Reshaping a minibinder's interface with a TIGR02444 family protein

The target, a TIGR02444 family protein from Cellvibrionales: MTDSDETPLWLFSLKFYSLEGVRESLLACQDCSGANINIVLFMLWIAPHRRVLSLDEVREIVSLTRSWSKNVVFPLRKIRQSLKKTEEGIVAKDSALLREKIKMLELEAEKIEQRALFEAYDINCIGKLGLETGATAKANLKIYEQLLKAPFPEPNLEFIVETISRGLH

The starting minibinder, 68 residues long: QLSDAQLDEAIERFLERLREAMRGNPDALEALAEPGEEEDDDDDDDDDDGSFWDWVVRQIRQIAKEMQ

Modelled complex:
């Protein structure tokens, strides 16, 4: 079996993101609404456990990730993005190799953020028992939506909710 | 059109490669570095997390092809 630093949330995220259409839908949500994809993935991960969150619980989740995301994840992402163009006077091969290493560090920072989410909450105790998976996913995402600059694009939200409703095995 | 079992196995193999690469194994790092397969991640809207997740999805799908 794998190293224990790979949480169930991380494994879920890899599988869910690999499903057809999910990448595009999650990016649209991020781009349009400013959503943190790791928080969206967390909401989707708990949905099969039928845990419906209060607004206060969602605020805590957002607050939990804010400092790490601002101080570590986002700066690494910005460096990765900057390295798409080779700086003047820099050998292109050297810049490209550095960019690959930054990608690995960014991935590790994302895993650490997800581990913080996973370890902060007991999935059997967080929130209240809700309805079925799809209704739970939609309820939680609509609550998170209240904290965002703009609502989720409705077709993408519906696609994500339908996808988690069909289940992961 | 991967089955759940095929997807699970592809993910497990991806994680094995990733662990070795993150431990500094140069063969593992080279196996994950893959120029010229798809040019979609050069698109203008890859400034967000999607570029990273696109790479992840491509790795998993490539591994699934190798399993055929």

The site is mostly helical. The binder's first helix lies against target L14 and K15, its acidic loop passes target R77 and Q81, and its third helix meets target W10, Y17 and L107. All structures and outcomes here are computed predictions, with no experimental confirmation. Each trial applies swaps to the baseline, the best design so far.

Trial 1 is M22E + W53Y. In the first helix, M22 touches target E108; in the third, W53 rests against target W10, L14, Y17 and L41. The result is a better predicted binder and becomes the baseline. Y53 hydrogen-bonds to target N38 and Q114, suggesting that this pocket suits a ring with a polar tip. E22 pairs with target K111 but sits near acidic D5 and E108, so its share is unclear.

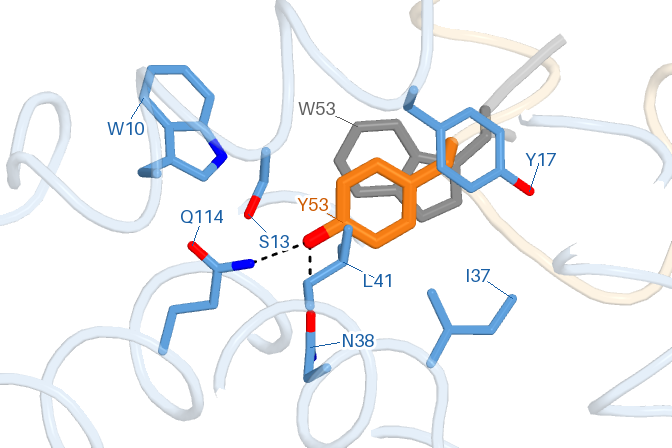
W53Y, with the old side chain gray, the new one orange, and target residues including Y17, N38 and Q114 blue. Each close-up shows one of several predicted models, with close polar atoms joined by dashes; the discussion ignores those that don't recur across predictions.

Trial 2, F52I + V57L, alters the third helix, where F52 contacts target E106, L107 and E110, and V57 contacts target Y17. This is a far poorer predicted binder, and the baseline stays. The variant cannot be placed reliably, so no contacts explain the drop.

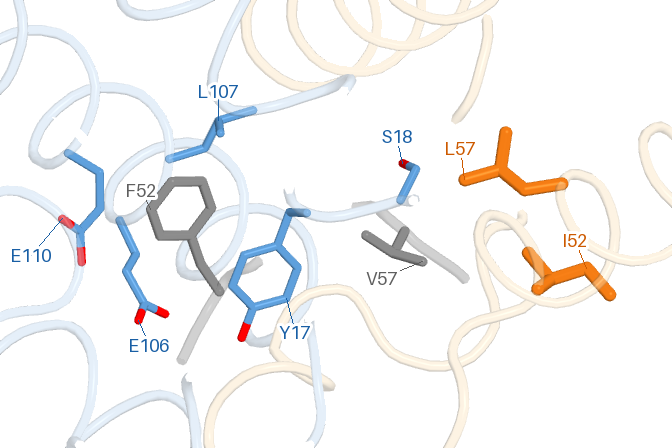
F52I + V57L laid onto the baseline pose, near target Y17, L107 and E110.

Trial 3 combines Q1S + E39A + F52I. Terminal Q1 grazes target E20, loop residue E39 has no lasting contact, and F52 lies against target E106, L107 and E110. A better predicted binder emerges, and all three swaps are kept. Of the new residues, only I52 holds contacts, with target K103, E106 and L107. Its smaller side chain may let the helix settle, since Y53 now reaches target W10 and E110.

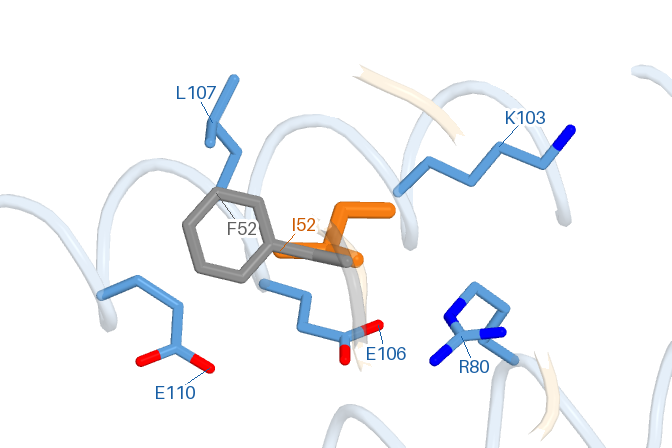
F52I among target K103, E106, L107 and E110.

In trial 4, D45I + D47E changes the loop, where D45 brushes target K84 and D47 has no stable partner. The variant is a far poorer predicted binder and is dropped. Its placement is too uncertain to reveal why.

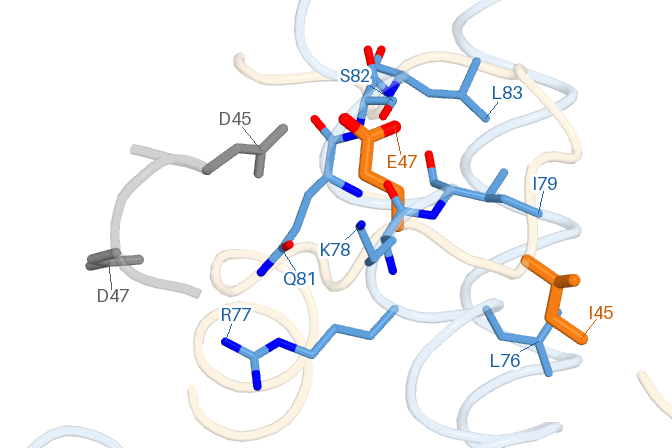
D45I + D47E laid onto the baseline pose, beside target R77, K78 and Q81.

Trial 5 is D4S + L29Q. First-helix D4 forms a salt bridge with target K15 and touches H169; second-helix L29 leans on target K101. The pair gives a far poorer predicted binder, leaving the baseline unchanged. Losing a charge pair or hydrophobic packing could matter, but there is no dependable structure to check.

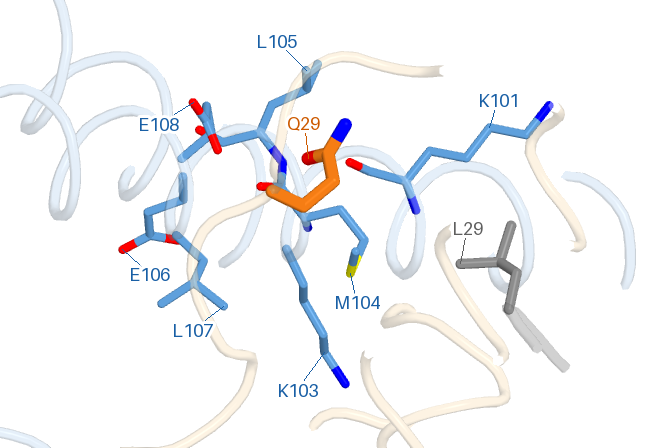
L29Q laid onto the baseline pose, near target K101 and M104.

Trial 6, D4E + A21S, replaces the same partner of target K15 and H169, plus a first-helix alanine that skims target M104. It is discarded as a far poorer predicted binder, with no reliable placement. Keeping the negative charge is not enough in this combination, though either swap could be responsible.

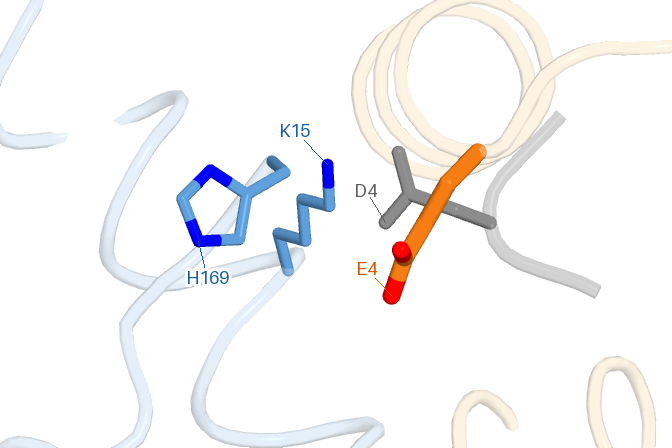
D4E laid onto the baseline pose, with target K15 and H169.

Trial 7 makes D49Y + Y53N + V57M. Loop residue D49 grazes target R77 and Q81, Y53 fills its pocket, and V57 touches target Y17. The baseline stands, as this is a poorer predicted binder. Y49 reaches target L27 and Q30, and M57 adds target S18, but N53 retains only target Y17. Losing the ring and its hydrogen bonds probably outweighs the additions.

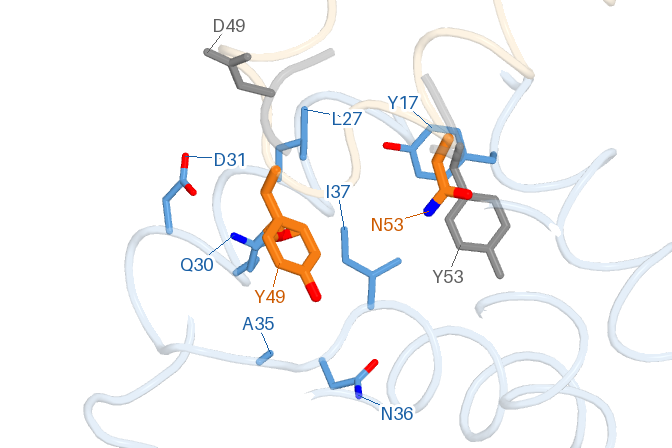
Y53N + D49Y with target Y17, L27, Q30 and I37.

Trial 8 is L7I + V56F. First-helix L7 contacts target K15 and S18, while third-helix V56 contacts target L107. Together they make a better predicted binder, the new baseline. I7 stays on target K15, F56 meets target L14, and binder F14 and Y53 pick up target L107. The larger ring plausibly fills hydrophobic space, although its effect is not isolated.

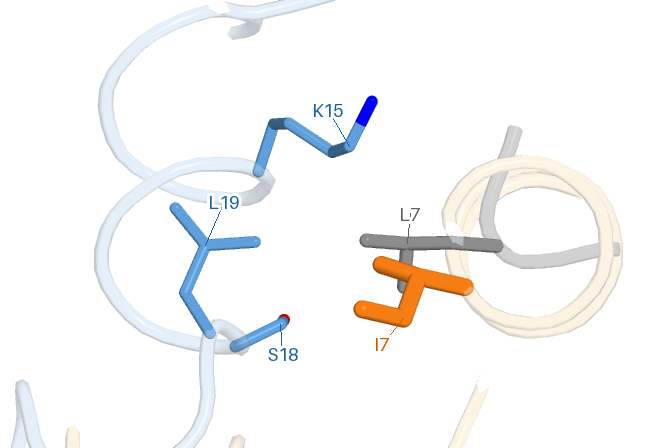
L7I beside target K15, S18 and L19.

Trial 9 puts D45I + S51V in the loop. D45 now has no persistent contact, and S51 only brushes a patch including target L27, I37 and R77. This better predicted binder is carried forward. V51 packs against those same residues, I45 lies along target R23, and binder D54 gains a hydrogen bond to target Y17. Nonpolar side chains may seat the loop more snugly, since even arginine offers a hydrocarbon stem.

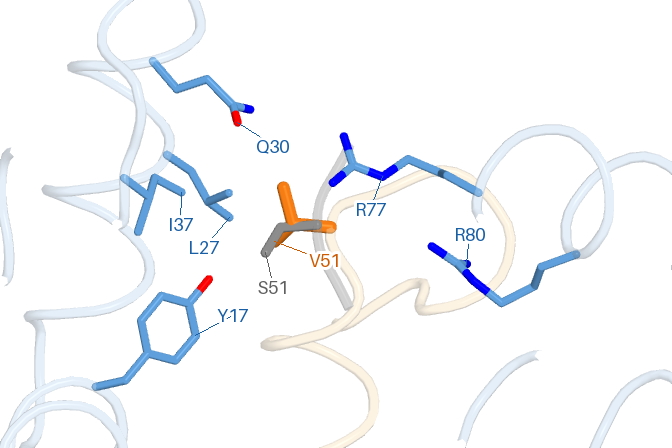
S51V with target L27, I37 and R77.

In trial 10, R19L + E34K replaces a first-helix arginine paired with target E6 and a loop glutamate with no regular partner. Predicted binding is about the same, so neither swap is kept. Neither new residue engages the target, suggesting that the salt bridge is dispensable.

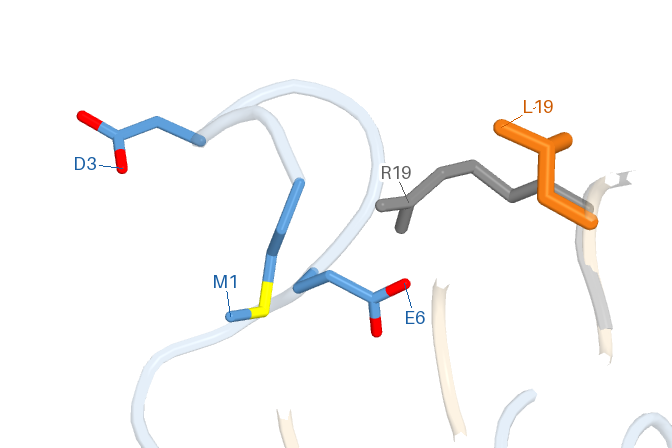
R19L near target M1, D3 and E6.

Trial 11 is V51S + V57L. V51 sits against target L27, I37 and R77, and V57 against target Y17. The variant is a comparable predicted binder, and the baseline remains. S51 makes only glancing contact, while L57 extends to target S18 and R23, so a loss and a gain may cancel. Both swaps from trial 2 are thus tolerated in this setting.

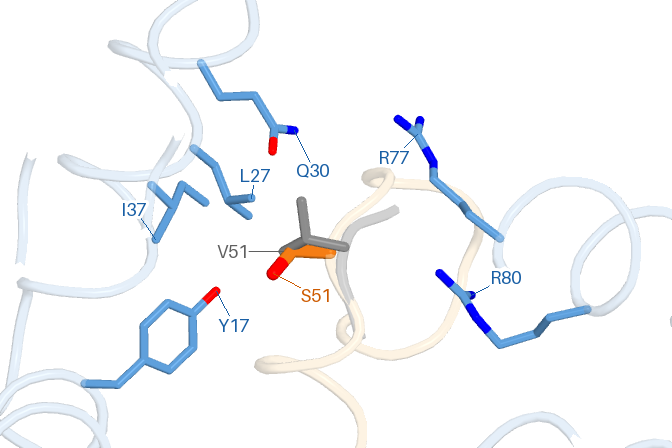
V51S with target L27, Q30, I37 and R77.

Trial 12, Y53W + F56E, exchanges the tyrosine bonded to target N38 and Q114 and the phenylalanine on target L14. The outcome is a far poorer predicted binder, which is set aside. W53 keeps the hydrogen bond to target N38 but not to Q114. E56 puts a charge against target W10, L14 and L107, which is probably costly because these hydrophobic residues replace its surrounding water poorly.

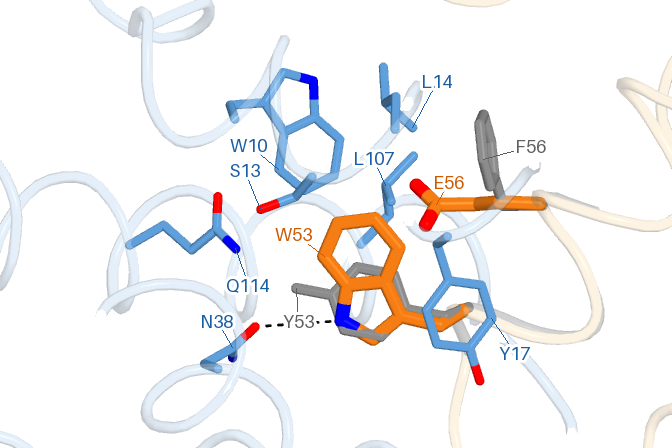
Y53W + F56E among target W10, L14, N38 and L107.

Trial 13 pairs V51S + Y53F, changing the valine against target L27, I37 and R77 and the tyrosine bonded to target N38 and Q114. It yields a poorer predicted binder and is not adopted. F53 keeps much of the ring packing but cannot make those hydrogen bonds. That points to the hydroxyl, though looser loop contacts may also contribute.

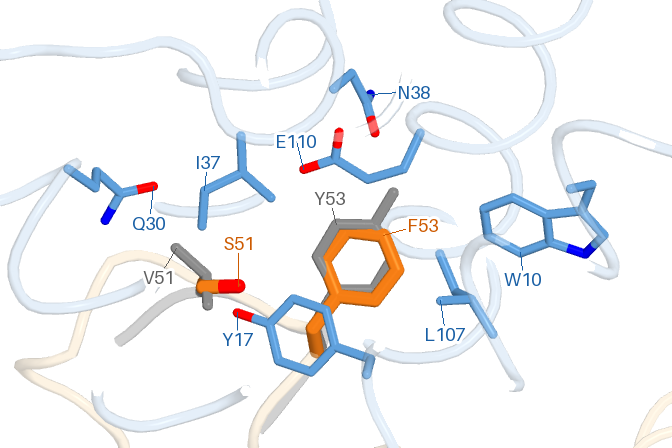
Y53F + V51S with target W10, Y17, I37 and N38.

Trial 14 is D49S + G50I. D49 pairs with target K84, and backbone hydrogen bonds link D49 to target Q81 and G50 to target R80. The baseline holds against this far poorer predicted binder. Those links disappear, and I50 meets target Y17, L26, L27 and I37 while V51 loses target L27. Glycine may permit a turn that branched isoleucine disfavors.

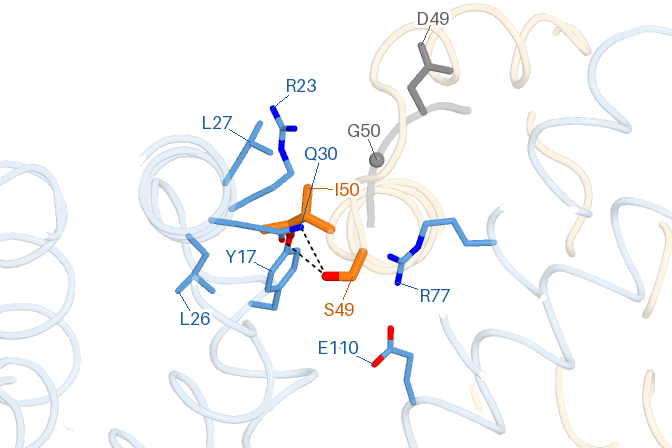
G50I + D49S near target Y17, L27 and R77, with the old binder laid onto the new pose.

Trial 15 brings L15I + I52L + Y53E. First-helix L15 touches target L14, I52 lies among target R80, K103, E106, L107 and E110, and Y53 occupies its pocket. A far poorer predicted binder results, and nothing is kept. The binder shifts, with L52 moving to target W10 and Y17. E53 lies near target E110, so repulsion may compound the loss of the ring.

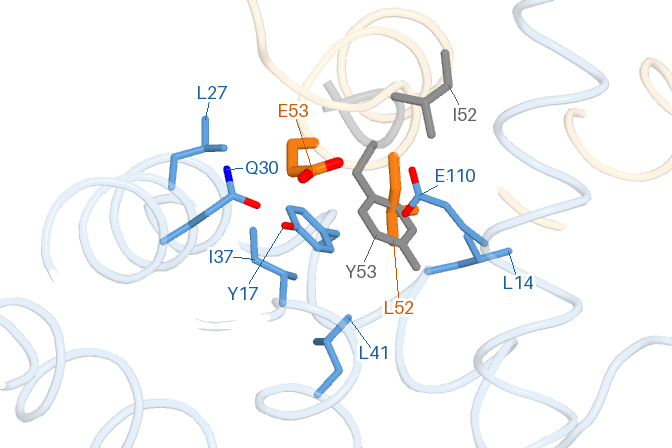
Y53E + I52L with target Y17, L27, I37 and E110.

In trial 16, V51Q + I52N replaces the side chains on the target's L27 and L107 patches, respectively. This is a poorer predicted binder, so the baseline continues. Q51 hydrogen-bonds to target Q30, but N52 scarcely reaches target E106 and L107. The new bond apparently does not repay the lost packing.

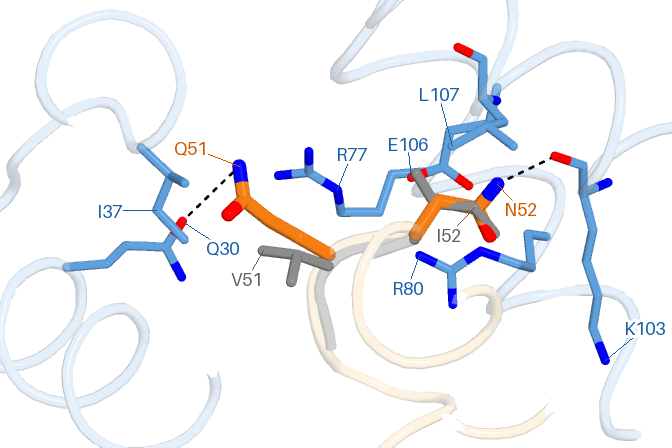
V51Q + I52N near target Q30, I37, E106 and L107.

Trial 17 is A21Y + F56V, with A21 starting against target M104 and F56 against target L14. The swaps give a poorer predicted binder and are dropped. Y21 still touches target M104, whereas V56 trades target L14 for L107. This fits a preference for the larger ring at 56, though the bulk of Y21 could also matter.

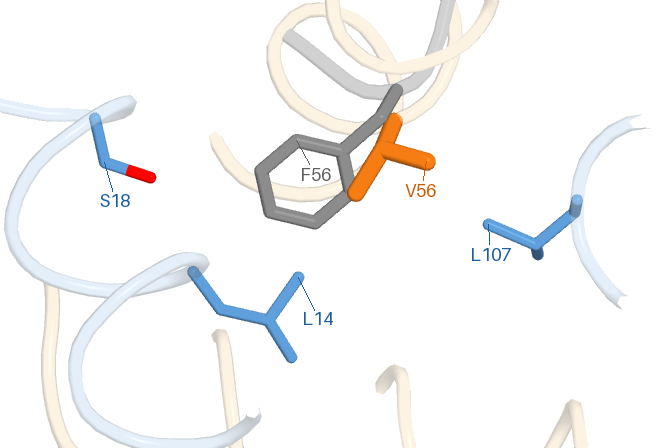
F56V with target L14, S18 and L107.

Trial 18, E34Y + F56V, changes an unengaged loop residue and the same ring on target L14. The variant is a far poorer predicted binder and is not kept. The binder moves, V56 lands on target P75 and I79, and D4 and I7 lose target K15. Y34 finds no lasting partner, so the contacts do not explain what drives the shift.

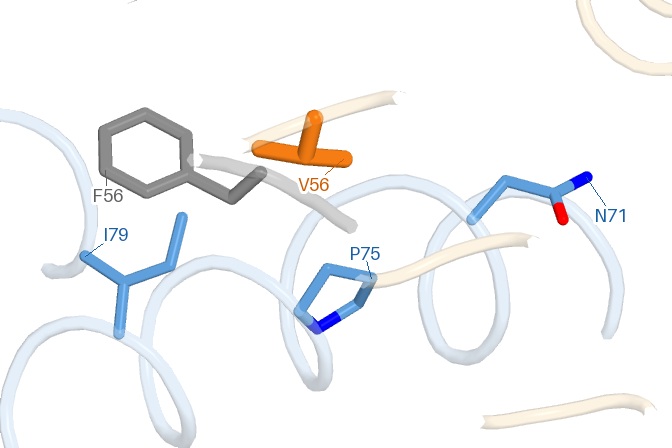
F56V near target N71, P75 and I79, with the old binder laid onto the new pose.

The best design comes from trial 9 and carries Q1S + L7I + M22E + E39A + D45I + S51V + F52I + W53Y + V56F. It is a far better predicted binder than the start, with a confidently modelled interface.

Its sequence: SLSDAQIDEAIERFLERLREAERGNPDALEALAEPGEEADDDDDIDDDDGVIYDWFVRQIRQIAKEMQ

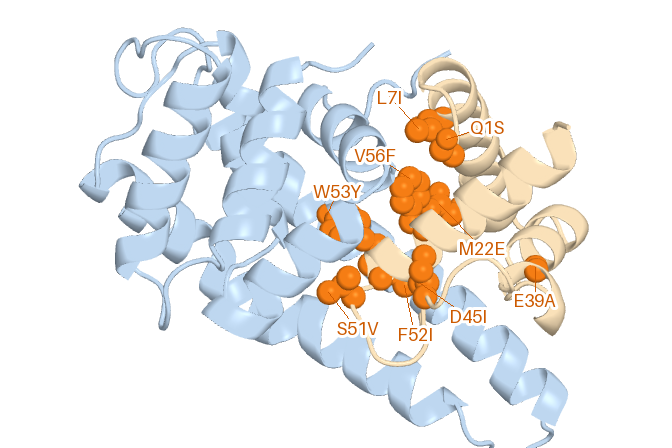
The whole final complex, with the target pale blue, the binder pale orange and side chains that differ from the start as orange spheres.

Because the swaps come in groups, individual preferences remain inferences. The predictions favor an interface centred on the binder's third helix: tyrosine at 53 to pack against target W10 and Y17 and bond to N38 and Q114, isoleucine at 52 against target L107, and phenylalanine at 56 against target L14. In the loop, they favor branched nonpolar residues at 45 and 51, with D49 and G50 preserved beside target R80, Q81 and K84. The first helix adds hydrophobic contact with target L14 and aspartates at 4 and 8 near target K15.

The predictions disfavor combinations that remove the ring or hydroxyl at binder position 53, shrink or charge 56, make both 51 and 52 polar, or add bulk at 50.